The target is Matrixin, from Thomasclavelia.

Target sequence: MKRNRKKFIILSVLAILLLNTKNLNAYTFWQTGVTNPRAVTVYNVFNTSGYLNSLNYYKKWTNTGIMFATFNNGLSSDVLVNISDIDNGTYGVTTYKSIGKFTIVYYKAFKNASSIVQQETVVHEFGHALGLGHTQTSNESKSVMRALGFNKKAYPLSDDINGIKAKYNF

Starting minibinder sequence: ESLIKQFKYKDLPEFKEIEAEVEDTKVPSGSKKVKKIVKKLWDEGNPPKQLKKYNLIDVDLVESPEDDDKYLNFFVKKK

Folding the sequences together gives this model.
């Protein structure tokens, strides 16, 4: 989950553009997401072993129809996960490298967070790797993809399920 | 042991000179050019100071949904 207030303005402009549709969905799309949503590969690269209980919450996305492979492809996996000791005021950052390839880094604030905050952060950042942007502020209680704050529900909610189904034609 | 170190490029003073190049680069199509520039700086003895204790394996120019800033993901190994 994010603590960077400087980027909220950019996300708000995107949300305003999306409100011009007759569709009442509040989810947004940020990137193409993974290329094979029925066999997603995830690789824990570094400094992750003490956090596996929280990090495994990415698997909560199976409630949307996403399926994870039982293997990974090392550094060629769809989603790479790393924990950093850097204290930069952010819980985690998902980055897009190329079509179907994402990296998530969790920072010192994540390491120091409560279990529920860690778990919701994991679900949120993985939603970005699946291609979801932030939900609109009017729908924050129904989405793990809220730009700020926590619902204390570390799993995809109704808006997230709708977003994934729309993105992957589930 | 290999690891990922991630920074906003704007937080790395060693890359101030290439700000225009980074801002104009599209991910992923232009990322290879930025990789070459970064690897050259490393080879010339000018890695980011936070990474001086590491050998560079690879670097990616990447984007985030959280902001409009571009990031560098350094894949590194301790010396």
């Amino acid at each position: 989950m994010k603590r960077n207030r400087k980027k909220f303005i950019i996300l708000s402009v995107l949300a305003i553009l999306l409100l011009n549709t007759k569709n009442l969905n509040a989810y947004t799309f940020w990137q193409t997401g993974v290329t094979n949503p029925r066999a997603v590969t995830v690789y824990n690269v570094f400094n992750t072993s003490g956090y596996l209980n929280s990090l495994n919450y990415y698997k909560k996305w199976t409630n949307t129809g996403i399926m994870f492979a039982t293997f990974n492809n090392g550094l060629s996996s769809d989603v790479l996960v790393n924990i950093s000791d850097i204290d930069n005021g952010t819980y985690g950052v998902t980055t897009y490298k190329s079509i179907g390839k994402f990296t998530i880094v969790y920072y010192k604030a994540f390491k120091n967070a409560s279990s529920i905050v860690q778990q919701e952060t994991v679900v949120h950042e993985f939603g970005h790797a699946l291609g979801l942007g932030h939900t609109q502020t009017s729908n924050e209680s129904k989405s793990v993809m809220r730009a700020l704050g926590f619902n204390k529900k570390a799993y995809p909610l109704s808006d997230d399920i709708n977003g994934i189904k729309a993105k992957y034609n589930f | 042991e290999s690891l990922i170190k991630q920074f906003k490029y704007k937080d790395l003073p060693e890359f101030k000179e290439i700000e225009a190049e980074v801002e104009d680069t599209k991910v992923p199509s232009g990322s290879k050019k930025v990789k070459k520039i970064v690897k050259k700086l490393w080879d010339e003895g000018n890695p980011p100071k936070q990474l001086k204790k590491y050998n560079l394996i690879d670097v990616d120019l990447v984007e985030s949904p959280e902001d409009d800033d571009k990031y560098l993901n350094f894949f590194v190994k301790k010396k």

Every structure and outcome here is a computer prediction, not a measurement.

## Step 1: Q6Y + E63Y

Q: Binder Q6 lies against target V93 and V105 and hydrogen-bonds to Y107, while binder E63 pairs backbone to backbone with target Y96. What does Q6Y + E63Y do?

A: It scores far below the starting design, which remains the template, the best design so far. The binder can no longer be placed reliably. An aromatic ring may be too bulky at either site, but the two mutations cannot be separated.

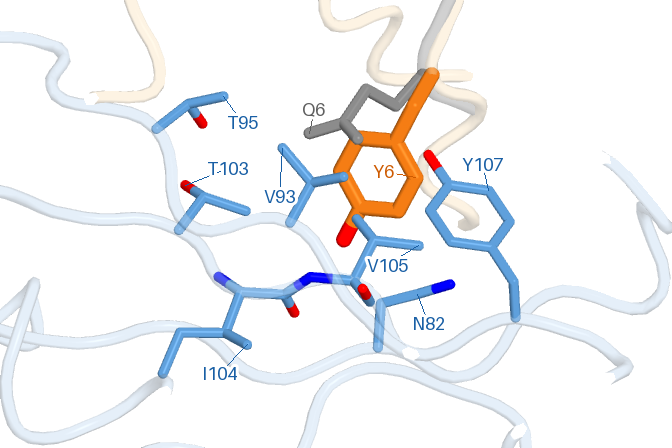
Q6Y overlaid on the template's pose near target V93, V105 and Y107, with the old side chain gray, the new one orange and target residues blue. In every panel, a dashed line is a polar contact in that particular model; the text follows the consensus of the predictions, so the two can differ.

## Step 2: D60Y

Q: D60, in the binder's second strand, forms a salt bridge with target K97. How does D60Y fare?

A: The variant scores below the template. Tyrosine still rests against target K97, but the salt bridge is gone and binder V62 loses its contact with that lysine. A short acidic side chain seems the better partner.

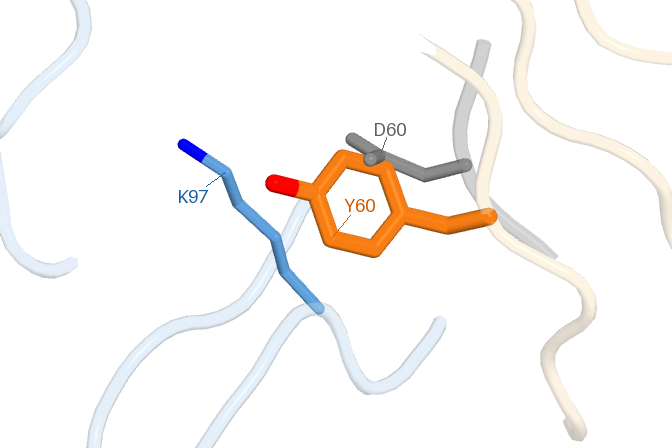
D60Y beside target K97.

## Step 3: E63K

Q: Binder E63, on the same strand, holds target Y96 through a backbone hydrogen bond. What happens when E63K reverses its charge?

A: This scores below the template, and the binder's placement becomes uncertain. Lysine can make the same backbone bond, so the contacts do not explain the drop.

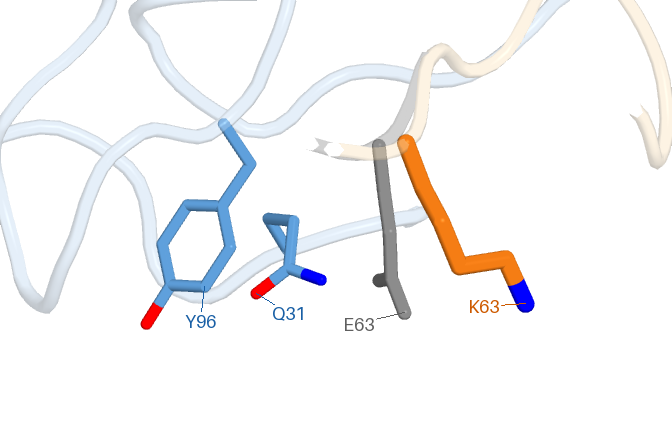
E63K with target Q31 and Y96.

## Step 4: S2I

Q: S2, in the binder's opening loop, only grazes target V45 and F46. What comes of S2I?

A: It scores far above the template and takes its place. Isoleucine settles against target L75 and binder L3 gains contact with target N47, although binder S64 loses its hydrogen bond to the backbone of target T94. A larger nonpolar side chain probably suits this hydrophobic patch better than serine's hydroxyl.

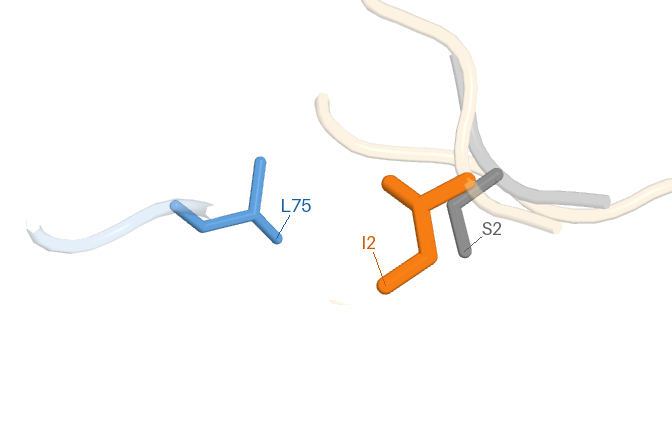
S2I next to target L75.

## Step 5: D60I + S64Y

Q: Binder D60 pairs with target K97, and the binder's loop residue S64 brushes target W30, V93, T94 and T95. Where does D60I + S64Y land?

A: The pair scores far below the template, with no dependable binding position. Isoleucine cannot form the salt bridge and tyrosine may crowd the loop, so either could contribute.

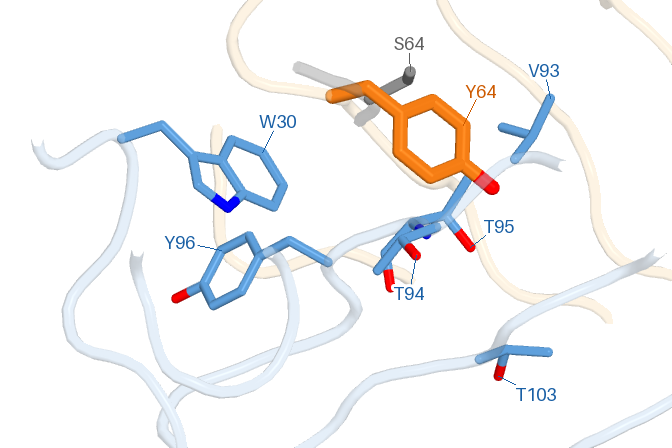
S64Y overlaid on the template's pose among target W30, V93, T94 and T95.

## Step 6: L3E

Q: L3, in the binder's first strand, leans on target F46 and N47. What is the effect of L3E?

A: Scoring above the template, it is carried forward alongside S2I. Glutamate keeps the contact with target F46 but not N47, and target V93 now meets binder Q6 in place of Y71. The site may be partly exposed, suiting a side chain whose carbon stem touches the ring while its polar tip faces water.

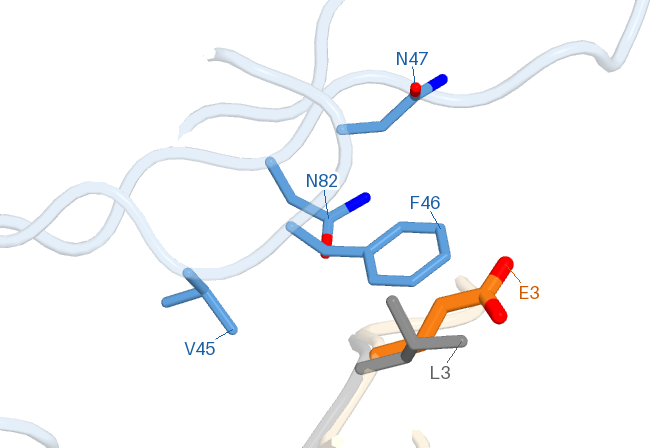
L3E near target V45, F46, N47 and N82.

## Step 7: I2V + V27D

Q: In this template, binder I2 only skims target V45, F46 and L75, while the binder's loop residue V27 rests on target Y96. How does I2V + V27D compare?

A: It scores far below the template. Binder V2 reaches target L75, but D27 finds no lasting partner and its neighbor P28 loses target S98. Putting a charge where valine met an aromatic ring is a plausible cost, though neither mutation is tested alone.

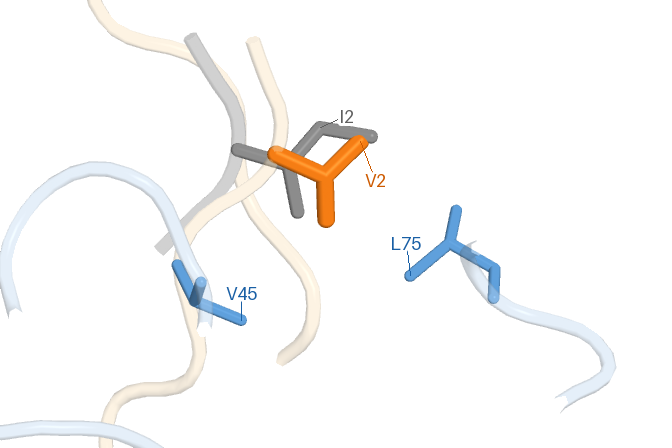
I2V with target V45 and L75.

## Step 8: I4Q

Q: Binder I4, in the first strand, nestles among target V45, L80, N82 and T103, and its backbone hydrogen-bonds to N82. What follows from I4Q?

A: The design scores far below the template, and no reliable pose emerges. This partly hydrophobic pocket probably needs a nonpolar occupant, since a buried amide sheds water without necessarily finding new hydrogen bonds.

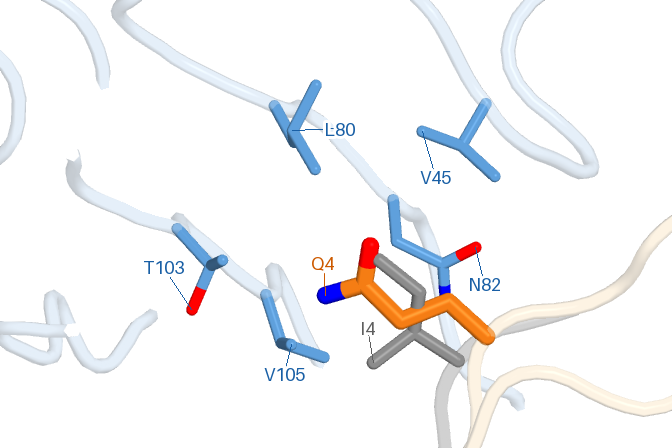
I4Q amid target V45, L80, N82 and T103.

## Step 9: V62G

Q: V62, in the binder's second strand, lies along target T95, Y96 and K97. What if V62G removes the side chain?

A: The variant scores about level with the template, which is retained. Glycine hardly reaches those residues, but binder V27, P28 and Y71 gain contacts with target K97, Y96 and V93, respectively. These may offset the loss.

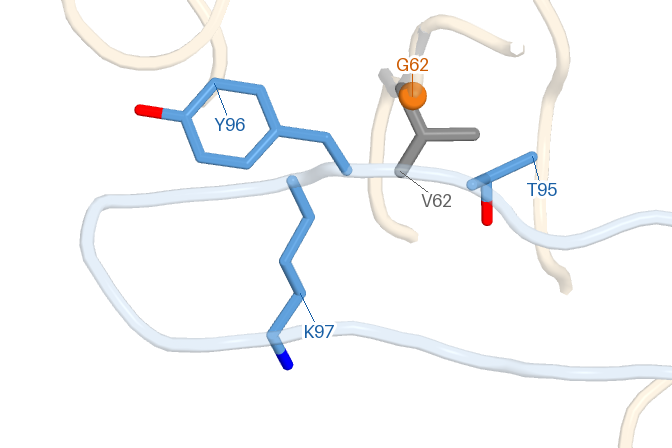
V62G opposite target T95, Y96 and K97.

## Step 10: Q6V + D60Y

Q: Binder Q6 touches target V93 and V105 and hydrogen-bonds to Y107, while binder D60 bridges to target K97. How does Q6V + D60Y perform?

A: Together they score far below the template. Valine keeps the packing and bonds to target Y107 through its backbone, while tyrosine meets target K97 without a salt bridge. Nearby contacts reshuffle, with binder V27 leaving target Y96. D60Y alone costs less on an earlier template, which suggests that losing glutamine adds to the penalty.

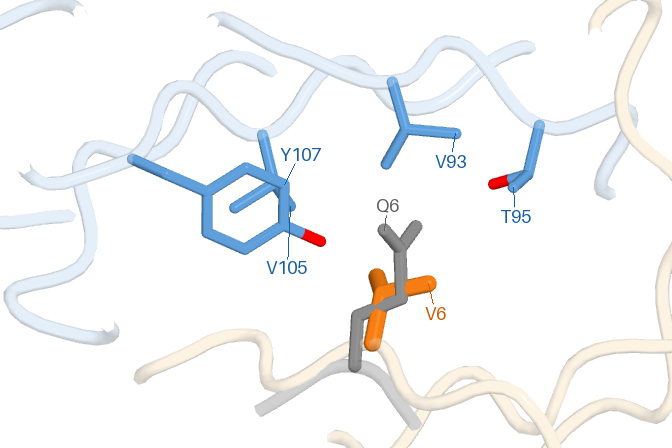
Q6V with target V93, T95, V105 and Y107.

## Step 11: D60E

Q: D60E lengthens the binder side chain that pairs with target K97 while keeping its charge. What is the result?

A: It scores below the template. The salt bridge survives and binder Y71 gains contact with target V93, so the contacts offer no clear cause. Charge alone is apparently not enough, and the shorter, less flexible aspartate may fit the spacing better.

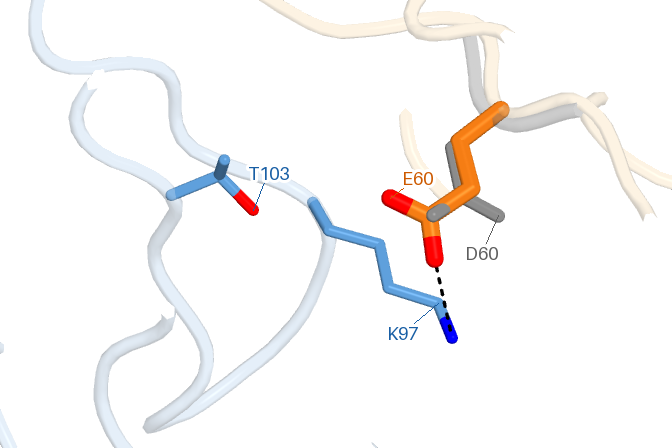
D60E near target K97 and T103.

## Step 12: E63K on the current template

Q: Binder E63 still pairs with the backbone of target Y96. What does E63K do with S2I and L3E present?

A: This time it scores about even with the template, and it is not adopted. Lysine preserves the backbone bond, which needs no particular charge. The contrast with step 3 suggests that the effect depends on the rest of the binder, or on variation between predictions.

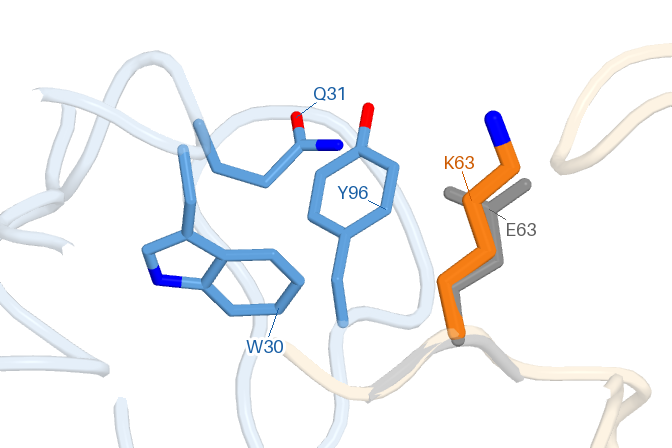
E63K alongside target W30, Q31 and Y96.

## Step 13: E1I + Y71Q

Q: The binder's first residue, E1, touches target F46, and Y71 in its third strand covers target T95. What does E1I + Y71Q bring?

A: The combination scores far below the template. Binder I1 makes no consistent contact, Q71 only grazes target V93 and T95, and binder Q6 loses target V93. Contacts gained elsewhere, including binder I2 with target L75, apparently do not make up for this. Either mutation could be responsible.

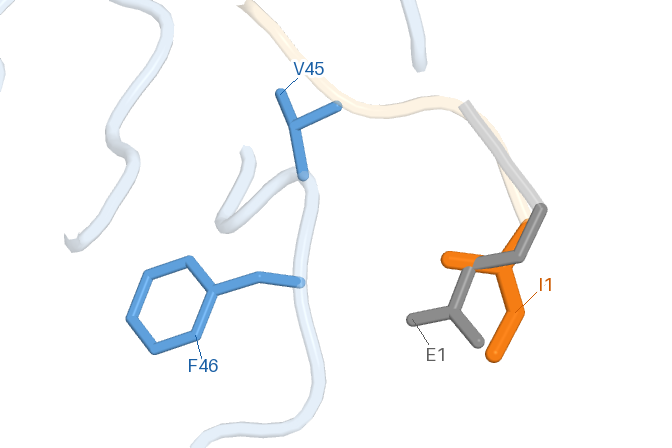
E1I by target V45 and F46.

## Step 14: L61A + E66W

Q: Binder L61, in the second strand, lightly touches target Y96 and K97, and the binder's loop residue E66 sits near the like charge of target E125. How does L61A + E66W turn out?

A: It scores far below the template and lacks a trustworthy pose. Tryptophan removes the repulsion but may be too large beside target H128 and H134, or alanine may weaken the binder's own fold.

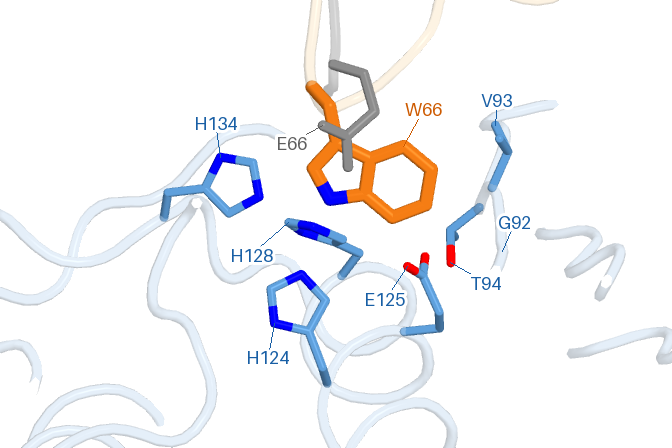
E66W overlaid on the template's pose near target H124, E125, H128 and H134.

## Step 15: F7Y

Q: F7, in the binder's first strand, has no persistent target contact in this template. What happens when F7Y adds a hydroxyl?

A: The two designs score about the same, and the template stays. Tyrosine reaches target I86 and binder Y71 meets target V93, but these contacts seem to add little.

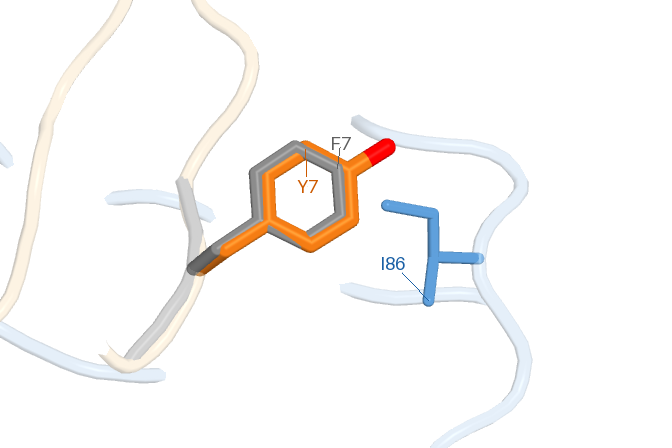
F7Y beside target I86.

## Step 16: S64Y

Q: Binder S64 makes only glancing contact with target W30, V93, T94 and T95. What does S64Y do by itself?

A: The mutation scores far below the template, leaving the binder's position unresolved. Tyrosine here could therefore be enough to explain step 5. Serine probably occupies a space too tight for a ring, so light contact need not mean spare room.

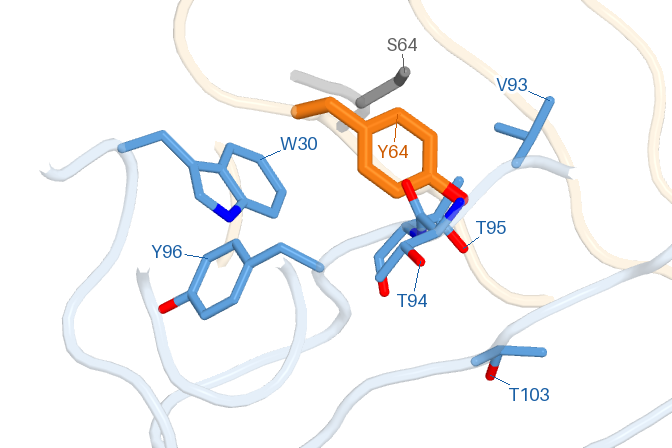
S64Y overlaid on the template's pose next to target W30, V93, T94 and T95.

## Step 17: E3Q + Y9I

Q: Binder E3 rests on target F46, while the binder's loop residue Y9 has no regular partner on the target. How does E3Q + Y9I fare?

A: It scores above the template and replaces it. Glutamine stays on target F46, isoleucine likewise lacks a steady contact, and binder P28 gains target Y96. Position 3 apparently does not need a negative charge, but the contacts do not show which mutation helps.

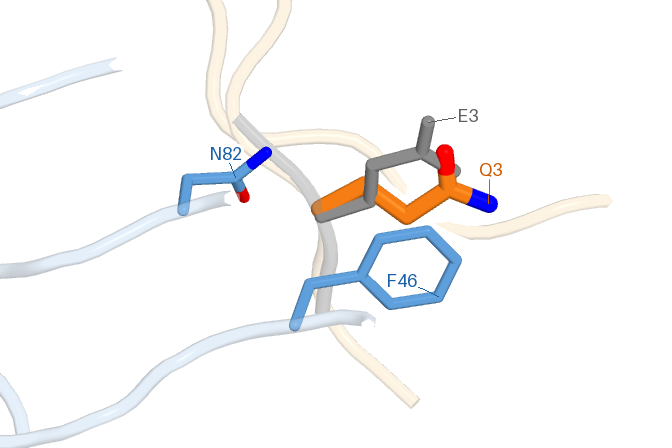
E3Q with target F46 and N82.

## Step 18: L61V + N73H

Q: Binder L61 brushes target Y96 and K97, and N73 in the binder's third strand hydrogen-bonds to target T95. What comes of L61V + N73H?

A: This variant scores below the template. Valine has no stable target contact, and histidine switches to target T103, touching it and forming a hydrogen bond. Binder Q6 trades its bond to target Y107 for bonds to T95 and the V93 backbone. The rearranged network may be less favorable, though the smaller residue at 61 could also matter.

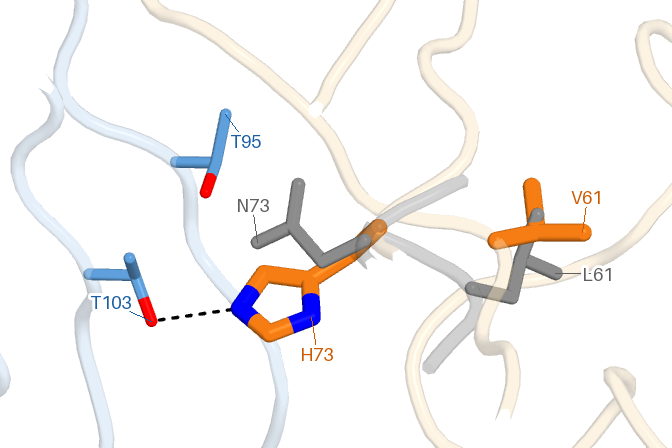
L61V + N73H with target T95 and T103.

## The final design

The best design is the template from step 17. It carries S2I + L3Q + Y9I relative to the start, scores far above it, and has a confidently predicted interface.

Final sequence: EIQIKQFKIKDLPEFKEIEAEVEDTKVPSGSKKVKKIVKKLWDEGNPPKQLKKYNLIDVDLVESPEDDDKYLNFFVKKK

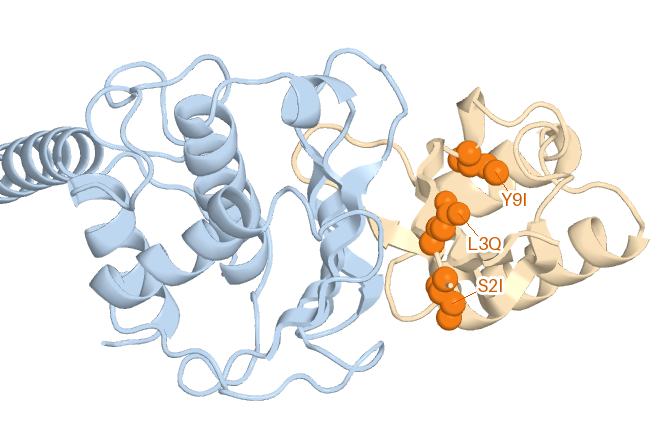
The final complex, with the target pale blue, the binder pale orange and the side chains that differ from the start as orange spheres.

## What this target wants

The predictions favor a binder that pairs its backbone at position 63 with target Y96 and fills the pocket of target V45, L80, N82 and T103 with a nonpolar residue such as I4. Near target F46 and L75, they favor a hydrophobic side chain at binder position 2 and a polar one, glutamine or glutamate, at position 3. Opposite target K97, aspartate at binder position 60 is preferred over glutamate or tyrosine.

Evidence from paired mutations is less certain, but it supports keeping the amides of binder Q6 and N73 for hydrogen bonds to target Y107 and T95. It also supports a nonpolar binder V27 against target Y96 and an aromatic residue at binder position 71. Binder positions 7 and 62 tolerate the changes tried, while lysine at 63 is neutral on only one of two templates.

The predictions disfavor glutamine at binder position 4 and a bulky ring at 64, and they suggest caution with a charge at 27 or large aromatics at 6, 63 and 66.